Scientist: How does a small binder cover a helical surface where greasy methionines lie among acids, histidines and exposed backbone? That is the problem posed by this site on the cellobiose-specific PTS system IIA component from Lactococcus.

The target sequence is: MSDKYENPTSDEYMEVVMGIIMSGGNAKGLAFQAIQQAKEGNFAEAEQSLTDASNELRNAHDVQTDLLTRLAQGEKIGWNLYMVHAQDHLMNAITFKDLAVELVGQEKRIQALENK

The starting 71-residue minibinder is: NKLKEAIEEAKKAETPEEFLKLAKKAAQFLEKPQEAYESMIILADVMERLGIVGEERKNLEKYFREVVENQ

This is the structural model for those sequences.
């Protein structure tokens, strides 16, 4: 019986790949929405969108942590180019969300200054 | 073969609206879970290049996931 994620062509493995890409894309979309909401002065909505983006990213990161834990415990973990690509998407989404947090904060400061 | 041709048409789309229409058509040719996984990965890349974000992106990604889950 092979280890759960040993075969990178298995449905189990590819479901993980698809899930990471889906969460990353969803998080990036929410972070983009937060920036637009902040530009419109809708800061409460922007903060909610950033929180939702963080939750999407946490789900994908928990999946990655599980894989690393299994590897450290001696399970065989396969790899393929799709998984490598998914990791790139996830890291890019995390970076984009972190920048969106900063941009929302700067927009809030700019609009406060403009109203003085 | 039909799936491959439909995916190649979706990759050539010049607008988000055209892309989403062609991607949904391509999904009609899915026969196996593996085809859905691989197609979604490719189409996610196309959405990134076309700047498709927000609800439209989420809906397409959810649609392909549901096709896989219903097999």
């Amino acid at each position: 019986m092979s280890d759960k994620y040993e075969n990178p062509t298995s449905d189990e493995y590819m479901e993980v790949v698809m899930g990471i890409i889906m969460s990353g894309g969803n998080a990036k979309g929410l972070a983009f929405q937060a920036i637009q909401q902040a530009k419109e002065g809708n800061f409460a909505e922007a903060e909610q969108s950033l929180t939702d983006a963080s939750n999407e990213l946490r789900n994908a990161h928990d999946v990655q942590t599980d894989l690393l834990t299994r590897l450290a415990q001696g399970e065989k973990i396969g790899w393929n180019l799709y998984m490598v690509h998914a990791q790139d998407h996830l890291m890019n989404a995390i970076t984009f969300k972190d920048l969106a947090v900063e941009l929302v904060g700067q927009e809030k400061r700019i609009q406060a200054l403009e109203n003085k | 073969n039909k799936l491959k041709e439909a995916i190649e048409e979706a990759k050539k789309a010049e607008t988000p609206e055209e892309f989403l229409k062609l991607a949904k058509k391509a999904a009609q040719f899915l026969e196996k879970p593996q085809e859905a996984y691989e197609s979604m990965i490719i189409l996610a890349d196309v959405m990134e290049r076309l700047g498709i974000v927000g609800e439209e992106r989420k809906n397409l990604e959810k649609y392909f996931r549901e096709v896989v889950e219903n097999q």

Colleague: The binder lays its third helix across the target's M14, V17, M18, I21 and M22, with a loop and the fourth helix alongside. All structures and binding effects here are computed, not measured. Each round modifies the parent sequence, the best design so far, and only a predicted gain is carried forward.

Scientist: The first round is I7→V/P33→K/E48→D. In the binder, I7 has no lasting target contact, P33 grazes the target's D11, and E48 forms a salt bridge with the target's K28. What happens?

Colleague: Predicted affinity rises, and this becomes the parent sequence. K33 rests against the target's D11, while D48 gives up the bridge and only brushes G25 and H89. V7 stays off the interface, and binder V53 gains contact with target N26. Lysine beside an acid may help, though the three replacements cannot be separated.

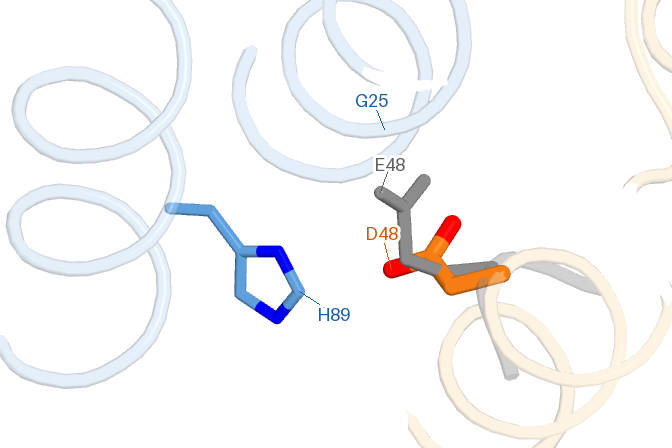
E48→D near target G25 and H89, with the old binder overlaid on the new pose; old side chains are gray, new ones orange and target residues blue. Dashes in these pictures mark polar contacts in a single prediction; a bond that most other predictions lack is treated as absent in the text.

Scientist: What about I41→V/G54→D/K58→L? I41 sits against the target's V17, M18, I21 and Y82, the G54 backbone hydrogen-bonds to N26, and K58 pairs with E56.

Colleague: That gives a large predicted loss. D54 keeps the backbone bond, but V41, one carbon shorter, reaches only the target's I21 and Y82, and L58 loses the salt bridge. Thinner hydrophobic contact and the missing charge pair probably both matter.

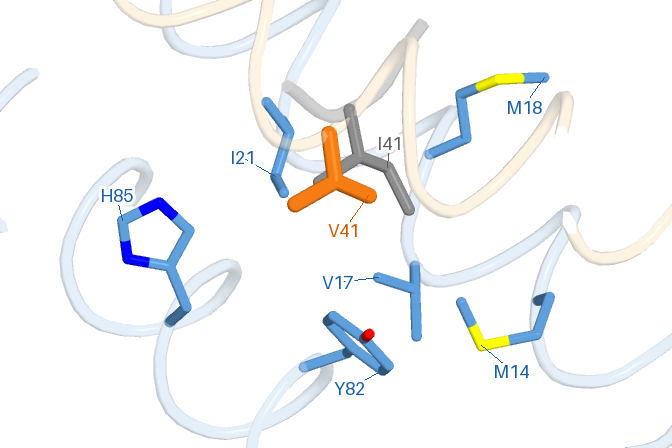
I41→V among target V17, M18, I21 and Y82.

Scientist: Next is E31→G/A36→M/V46→A. Loop residue E31 and helical V46 make no stable target contact, and A36 just reaches the target's M18.

Colleague: This is predicted to bind far better and becomes the parent sequence. M36 now lies against the target's M18, where a flexible nonpolar chain plausibly covers surface that alanine leaves open. G31 and A46 stay clear of the target but could influence the fold, so M36 cannot take sole credit.

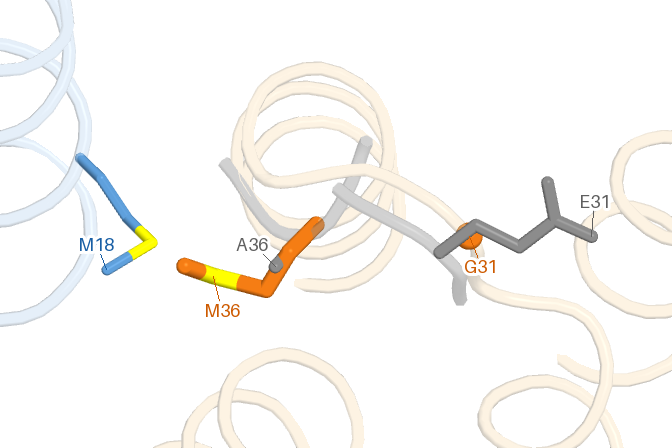
A36→M and E31→G, shown with target M18.

Scientist: And Y37→K/V53→Y/R57→Q? Y37 spans the target's D11, M14, E15 and M18, hydrogen-bonding to E15. V53 touches G29, and R57 lies along M22, G25 and N26, bonding to the M22 backbone.

Colleague: Predicted affinity falls sharply. K37 bridges to the target's D11 and E15, Y53 spreads over G25, K28 and G29, and Q57 bonds to M22 and N26. However, binder M47, G54 and K58 lose their contacts. The new polar pairs apparently cannot repay those losses and the missing aromatic ring.

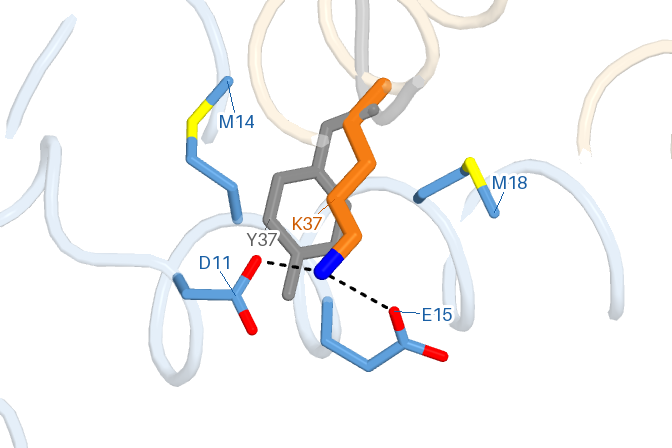
Y37→K beside target D11, M14, E15 and M18.

Scientist: Take Q34→I/I41→L/R57→F. Q34 skims the target's T9 and M14, I41 occupies the hydrophobic patch, and R57 holds the M22 backbone.

Colleague: The predicted loss is large. I34 only skims the target's M14, L41 misses M18, and F57 touches M22 without a hydrogen bond. Binder M36 also leaves M18. Leucine matches isoleucine in size but branches differently, so shape may matter here.

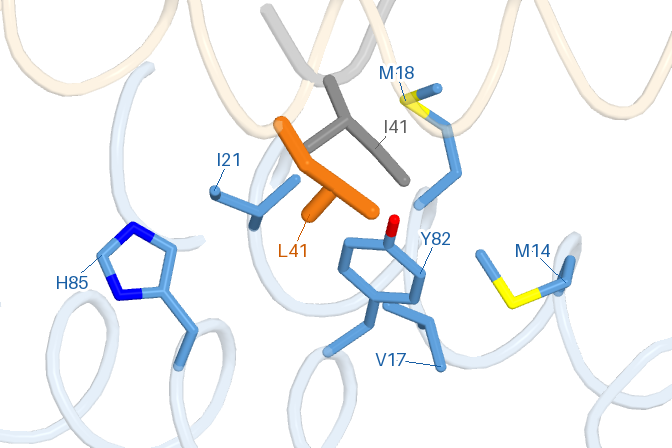
I41→L among target V17, M18, I21 and Y82.

Scientist: How does M40→F/I41→F/A44→L fare? M40 covers the target's M18 and M22, I41 reaches V17, M18, I21 and Y82, and A44 lightly meets I21 and M22.

Colleague: It is predicted to bind much worse. F40 keeps both target methionines and L44 reaches I21 and H89, but F41 contacts only Y82 and H85. Binder M36, E38 and M47 lose contacts too, suggesting that the added bulk disturbs how the helix sits.

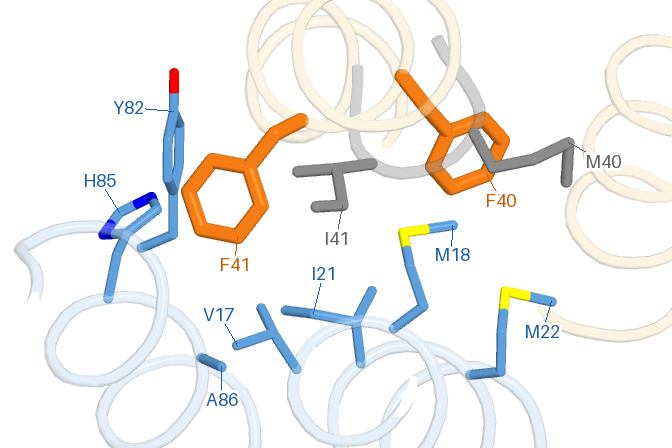
I41→F and M40→F with target M18, I21, M22, Y82 and H85.

Scientist: Consider D45→L/R57→E/R65→M. D45 brushes the target's H85 and H89, R57 bonds to the M22 backbone, and R65 pairs with E15.

Colleague: These are expected to reduce affinity greatly. The complex cannot be placed reliably, so the new contacts are unknown. Chemically, glutamate cannot donate arginine's hydrogen bond and methionine cannot form a salt bridge, which may contribute.

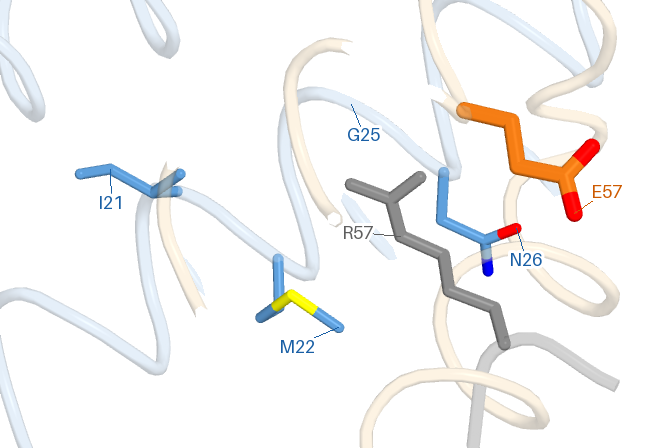
R57→E, overlaid on the earlier design's pose, near target M22, G25 and N26.

Scientist: Then comes K33→I/M36→Q/E61→Q. K33 leans on the target's D11, while M36 and E61 both touch M18.

Colleague: A steep predicted loss follows. Q61 touches the target's M18 and M22, but I33 and Q36 hardly reach their partners, and binder E38 leaves target Y82. Removing a charge near an acid while putting an amide near methionine likely suits neither spot.

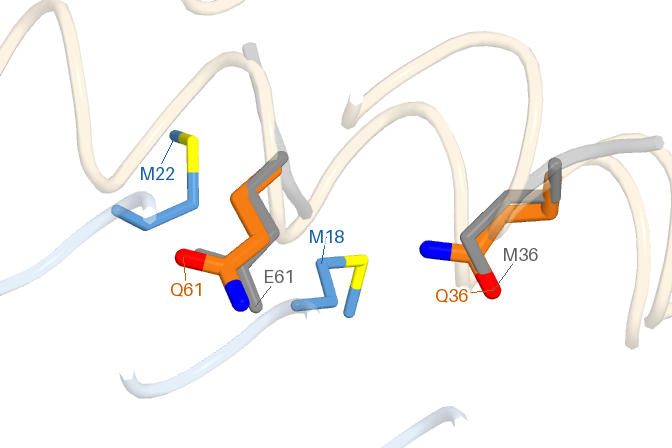
E61→Q and M36→Q beside target M18 and M22.

Scientist: What of E38→F/A44→F/R57→F? E38 rests on the target's Y82, A44 grazes I21 and M22, and R57 runs along M22, G25 and N26.

Colleague: Predicted affinity drops a long way. F38 keeps the target's Y82 and F44 meets I21 and M22, but F57 retains only G25. Binder M36 comes off M18, and M40 and M47 come off M22, so the rings seem to displace existing contacts.

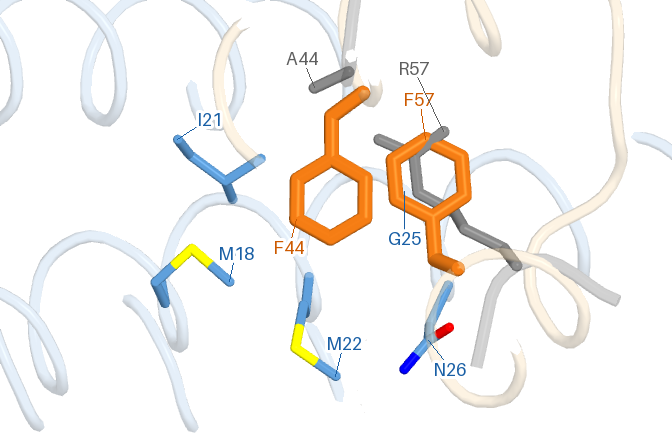
R57→F and A44→F near target I21, M22 and G25, with the old binder overlaid on the new pose.

Scientist: Now K33→R/Y37→F/K58→I. K33 contacts the target's D11, Y37 hydrogen-bonds to E15, and K58 bridges to E56.

Colleague: This one is predicted to bind worse. R33 gains a salt bridge to the target's D11, and F37 keeps all of tyrosine's neighbors. Yet the hydroxyl's bond to E15 and the bridge to E56 vanish, which probably outweighs the new pair.

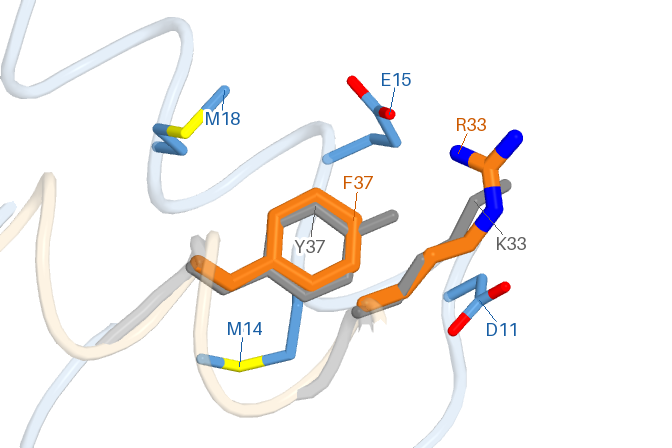
Y37→F and K33→R with target D11, M14, E15 and M18.

Scientist: And A44→M/R57→F/E61→D? A44 lies just within reach of the target's I21 and M22, R57 bonds to the M22 backbone, and E61 touches M18.

Colleague: The result is a predicted loss. M44 reaches the target's M18, I21 and M22, D61 shifts to M22, and F57 keeps only G25. Binder M36, M40 and M47 each lose a methionine contact, so the larger residue at 44 may compete with its neighbors.

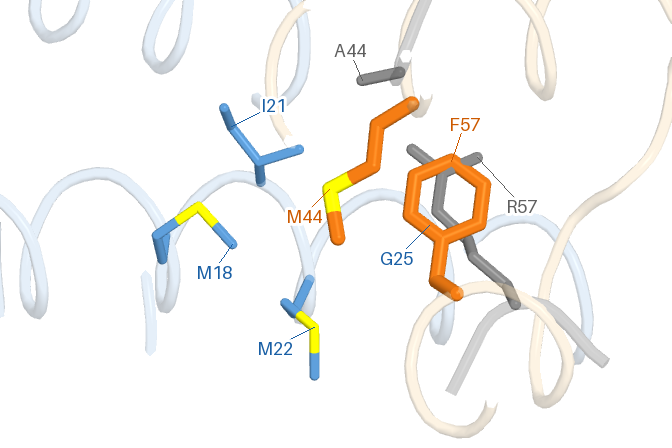
R57→F and A44→M near target M18, I21, M22 and G25, with the old binder overlaid on the new pose.

Scientist: How about Y37→F/D48→N/R57→Y? Y37 bonds to the target's E15, D48 skims G25 and H89, and R57 bonds to the M22 backbone.

Colleague: Predicted affinity falls. N48 bonds to the target's backbone at G25 and G29, and Y57 does so at M22 and N26. But F37 cannot bond to E15, binder I41 leaves V17, and binder M47 leaves M22. Extra backbone bonds seem insufficient compensation.

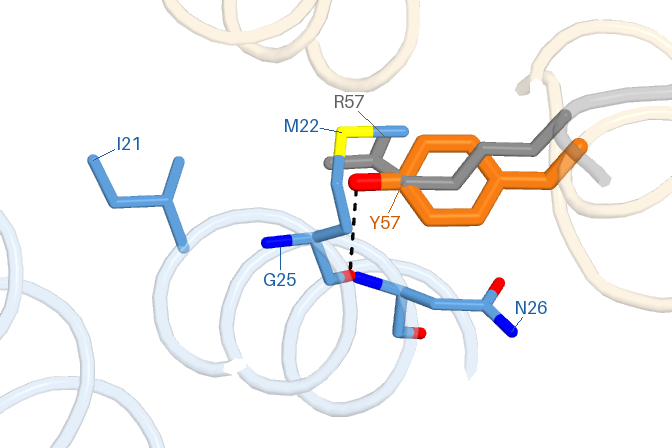
R57→Y along target M22, G25 and N26.

Scientist: Another round is K32→N/S39→T/D48→E. K32 and S39 have no persistent target contact, and D48 sits loosely by the target's G25 and H89.

Colleague: That is expected to reduce affinity. E48 restores the salt bridge to the target's K28, while N32 and T39 stay off the interface. Binder M36 loses target M18, which could matter more, though the contacts do not reveal why it does.

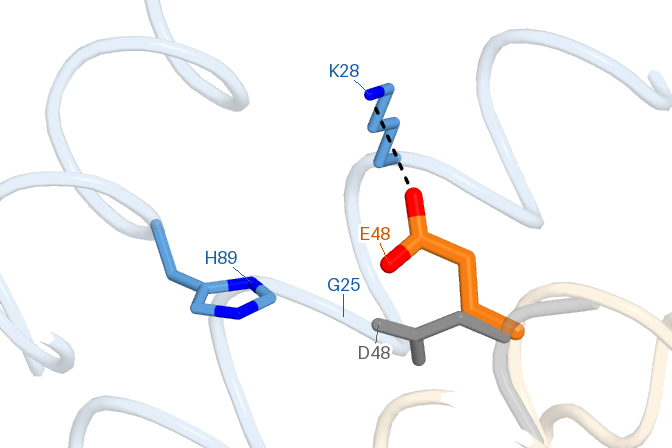
D48→E near target G25, K28 and H89.

Scientist: What happens with Y37→I/M40→Y/V53→N? Y37 covers the target's D11, M14, E15 and M18, M40 covers M18 and M22, and V53 meets G29.

Colleague: The design is predicted to bind far worse. Y40 and N53 keep their partners, but I37 loses the target's D11 and the bond to E15. Binder G54 and R57 lose their hydrogen bonds and M47 leaves target M22, suggesting a disturbance across the interface.

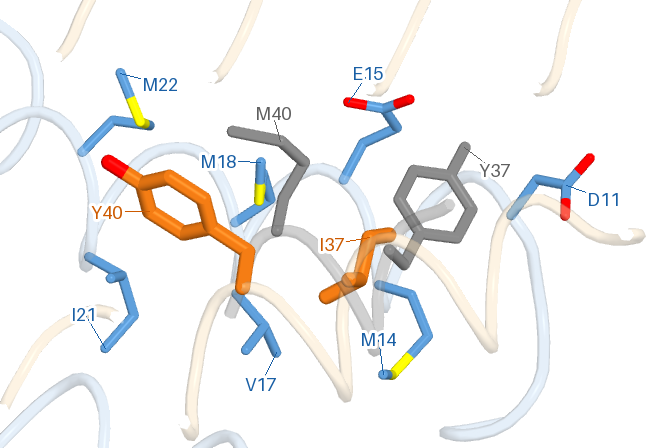
Y37→I and M40→Y with target D11, M14, E15, M18 and M22.

Scientist: Take V53→I/E61→S/R65→P. V53 touches the target's G29, E61 touches M18, and R65 pairs with E15.

Colleague: There is a predicted loss. I53 extends over the target's N26, G29 and L30, but S61 only grazes M22 and P65 makes no lasting contact. Binder K58 also loses target E56. Two salt bridges are gone, and proline may distort the fourth helix.

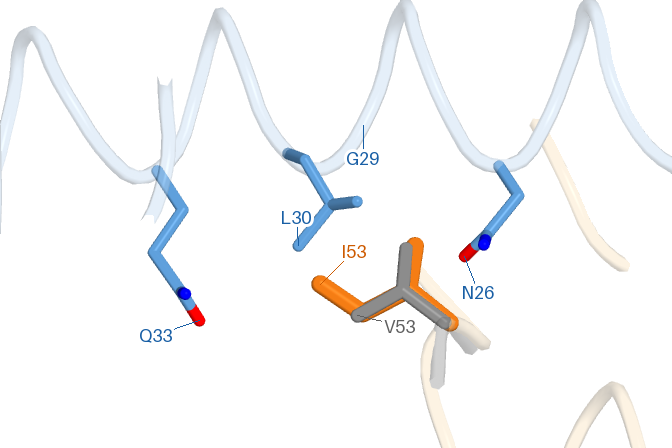
V53→I near target N26, G29 and L30.

Scientist: And E38→N/I41→A/D45→E? E38 lies against the target's Y82, I41 against V17, M18, I21 and Y82, and D45 faintly against H85 and H89.

Colleague: Predicted affinity falls heavily. N38 hydrogen-bonds to the target's Y82 and E45 to H85, but A41 keeps only Y82. A lone methyl group probably leaves the hydrophobic patch underfilled.

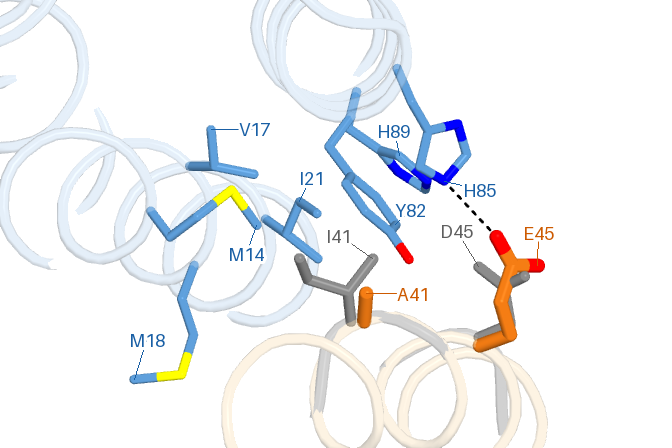
I41→A and D45→E with target V17, M18, I21, Y82 and H85.

Scientist: What about K33→L/A44→D/R57→V? K33 touches the target's D11, A44 skims I21 and M22, and R57 grips the M22 backbone.

Colleague: They are expected to reduce affinity substantially. L33 stays on the target's D11 without a complementary charge, D44 puts a carboxylate against nonpolar I21, and V57 scarcely reaches M22 and N26. Binder M47 also leaves M22. Mismatched polarity and the lost hydrogen bond are plausible causes.

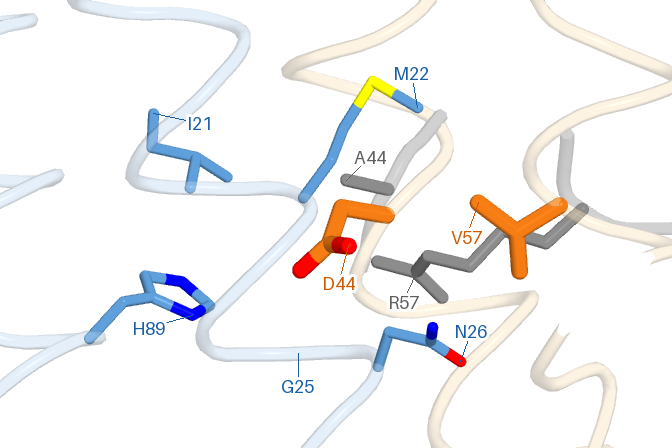
R57→V and A44→D near target I21, M22 and N26.

Scientist: Consider Q34→R/D48→E/E61→M. Q34 brushes the target's T9 and M14, D48 brushes G25 and H89, and E61 rests on M18.

Colleague: It is predicted to bind worse. R34 settles on the target's M14, E48 bridges to K28, and M61 covers M18 and M22. Binder K58 loses its bridge to target E56, but otherwise the contacts offer little explanation.

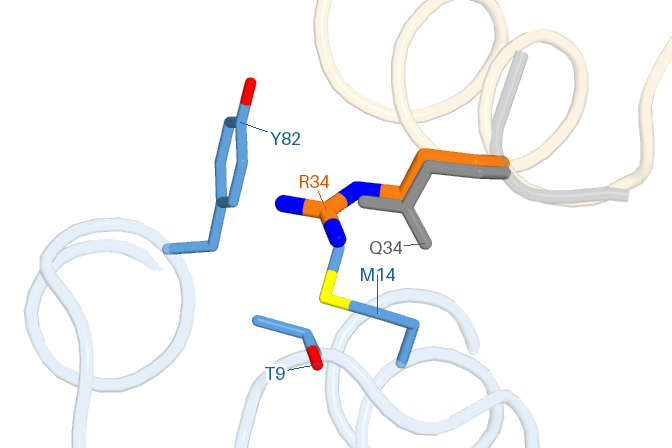
Q34→R near target T9, M14 and Y82.

Scientist: Which design comes out best overall?

Colleague: The parent sequence from round three, carrying I7→V/E31→G/P33→K/A36→M/V46→A/E48→D. It is predicted to bind far better than the start, with a confidently modelled interface.

Its sequence is: NKLKEAVEEAKKAETPEEFLKLAKKAAQFLGKKQEMYESMIILADAMDRLGIVGEERKNLEKYFREVVENQ

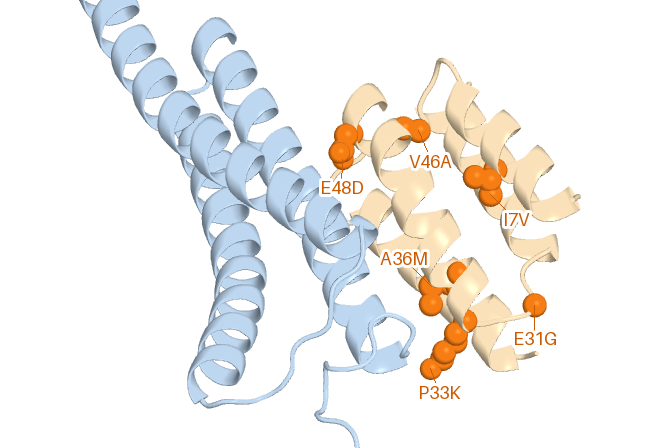
The final complex, with the target pale blue, the binder pale orange and side chains that differ from the start as orange spheres.

Scientist: So what does this target want from a binder?

Colleague: Replacements come in groups, so single-position preferences are inferences. The predictions favor a closely fitted hydrophobic center: binder I41 against the target's V17, M18, I21 and Y82, methionines at binder 36, 40 and 47 over the target's M18 and M22, and a small alanine at binder 44. Binder Y37 supplies both a ring and a hydroxyl for target E15, and binder R57 offers reach and a hydrogen bond to the target's M22 backbone. Around the rim, they favor binder K33, K58 and R65 facing the target's D11, E56 and E15, respectively.

They disfavor resizing or reshaping binder 41, adding bulk or charge at 44, and giving up Y37 or R57. Nor do they reward chasing extra polar contacts, such as a bridge to target K28, at the expense of the fit around the target's methionines.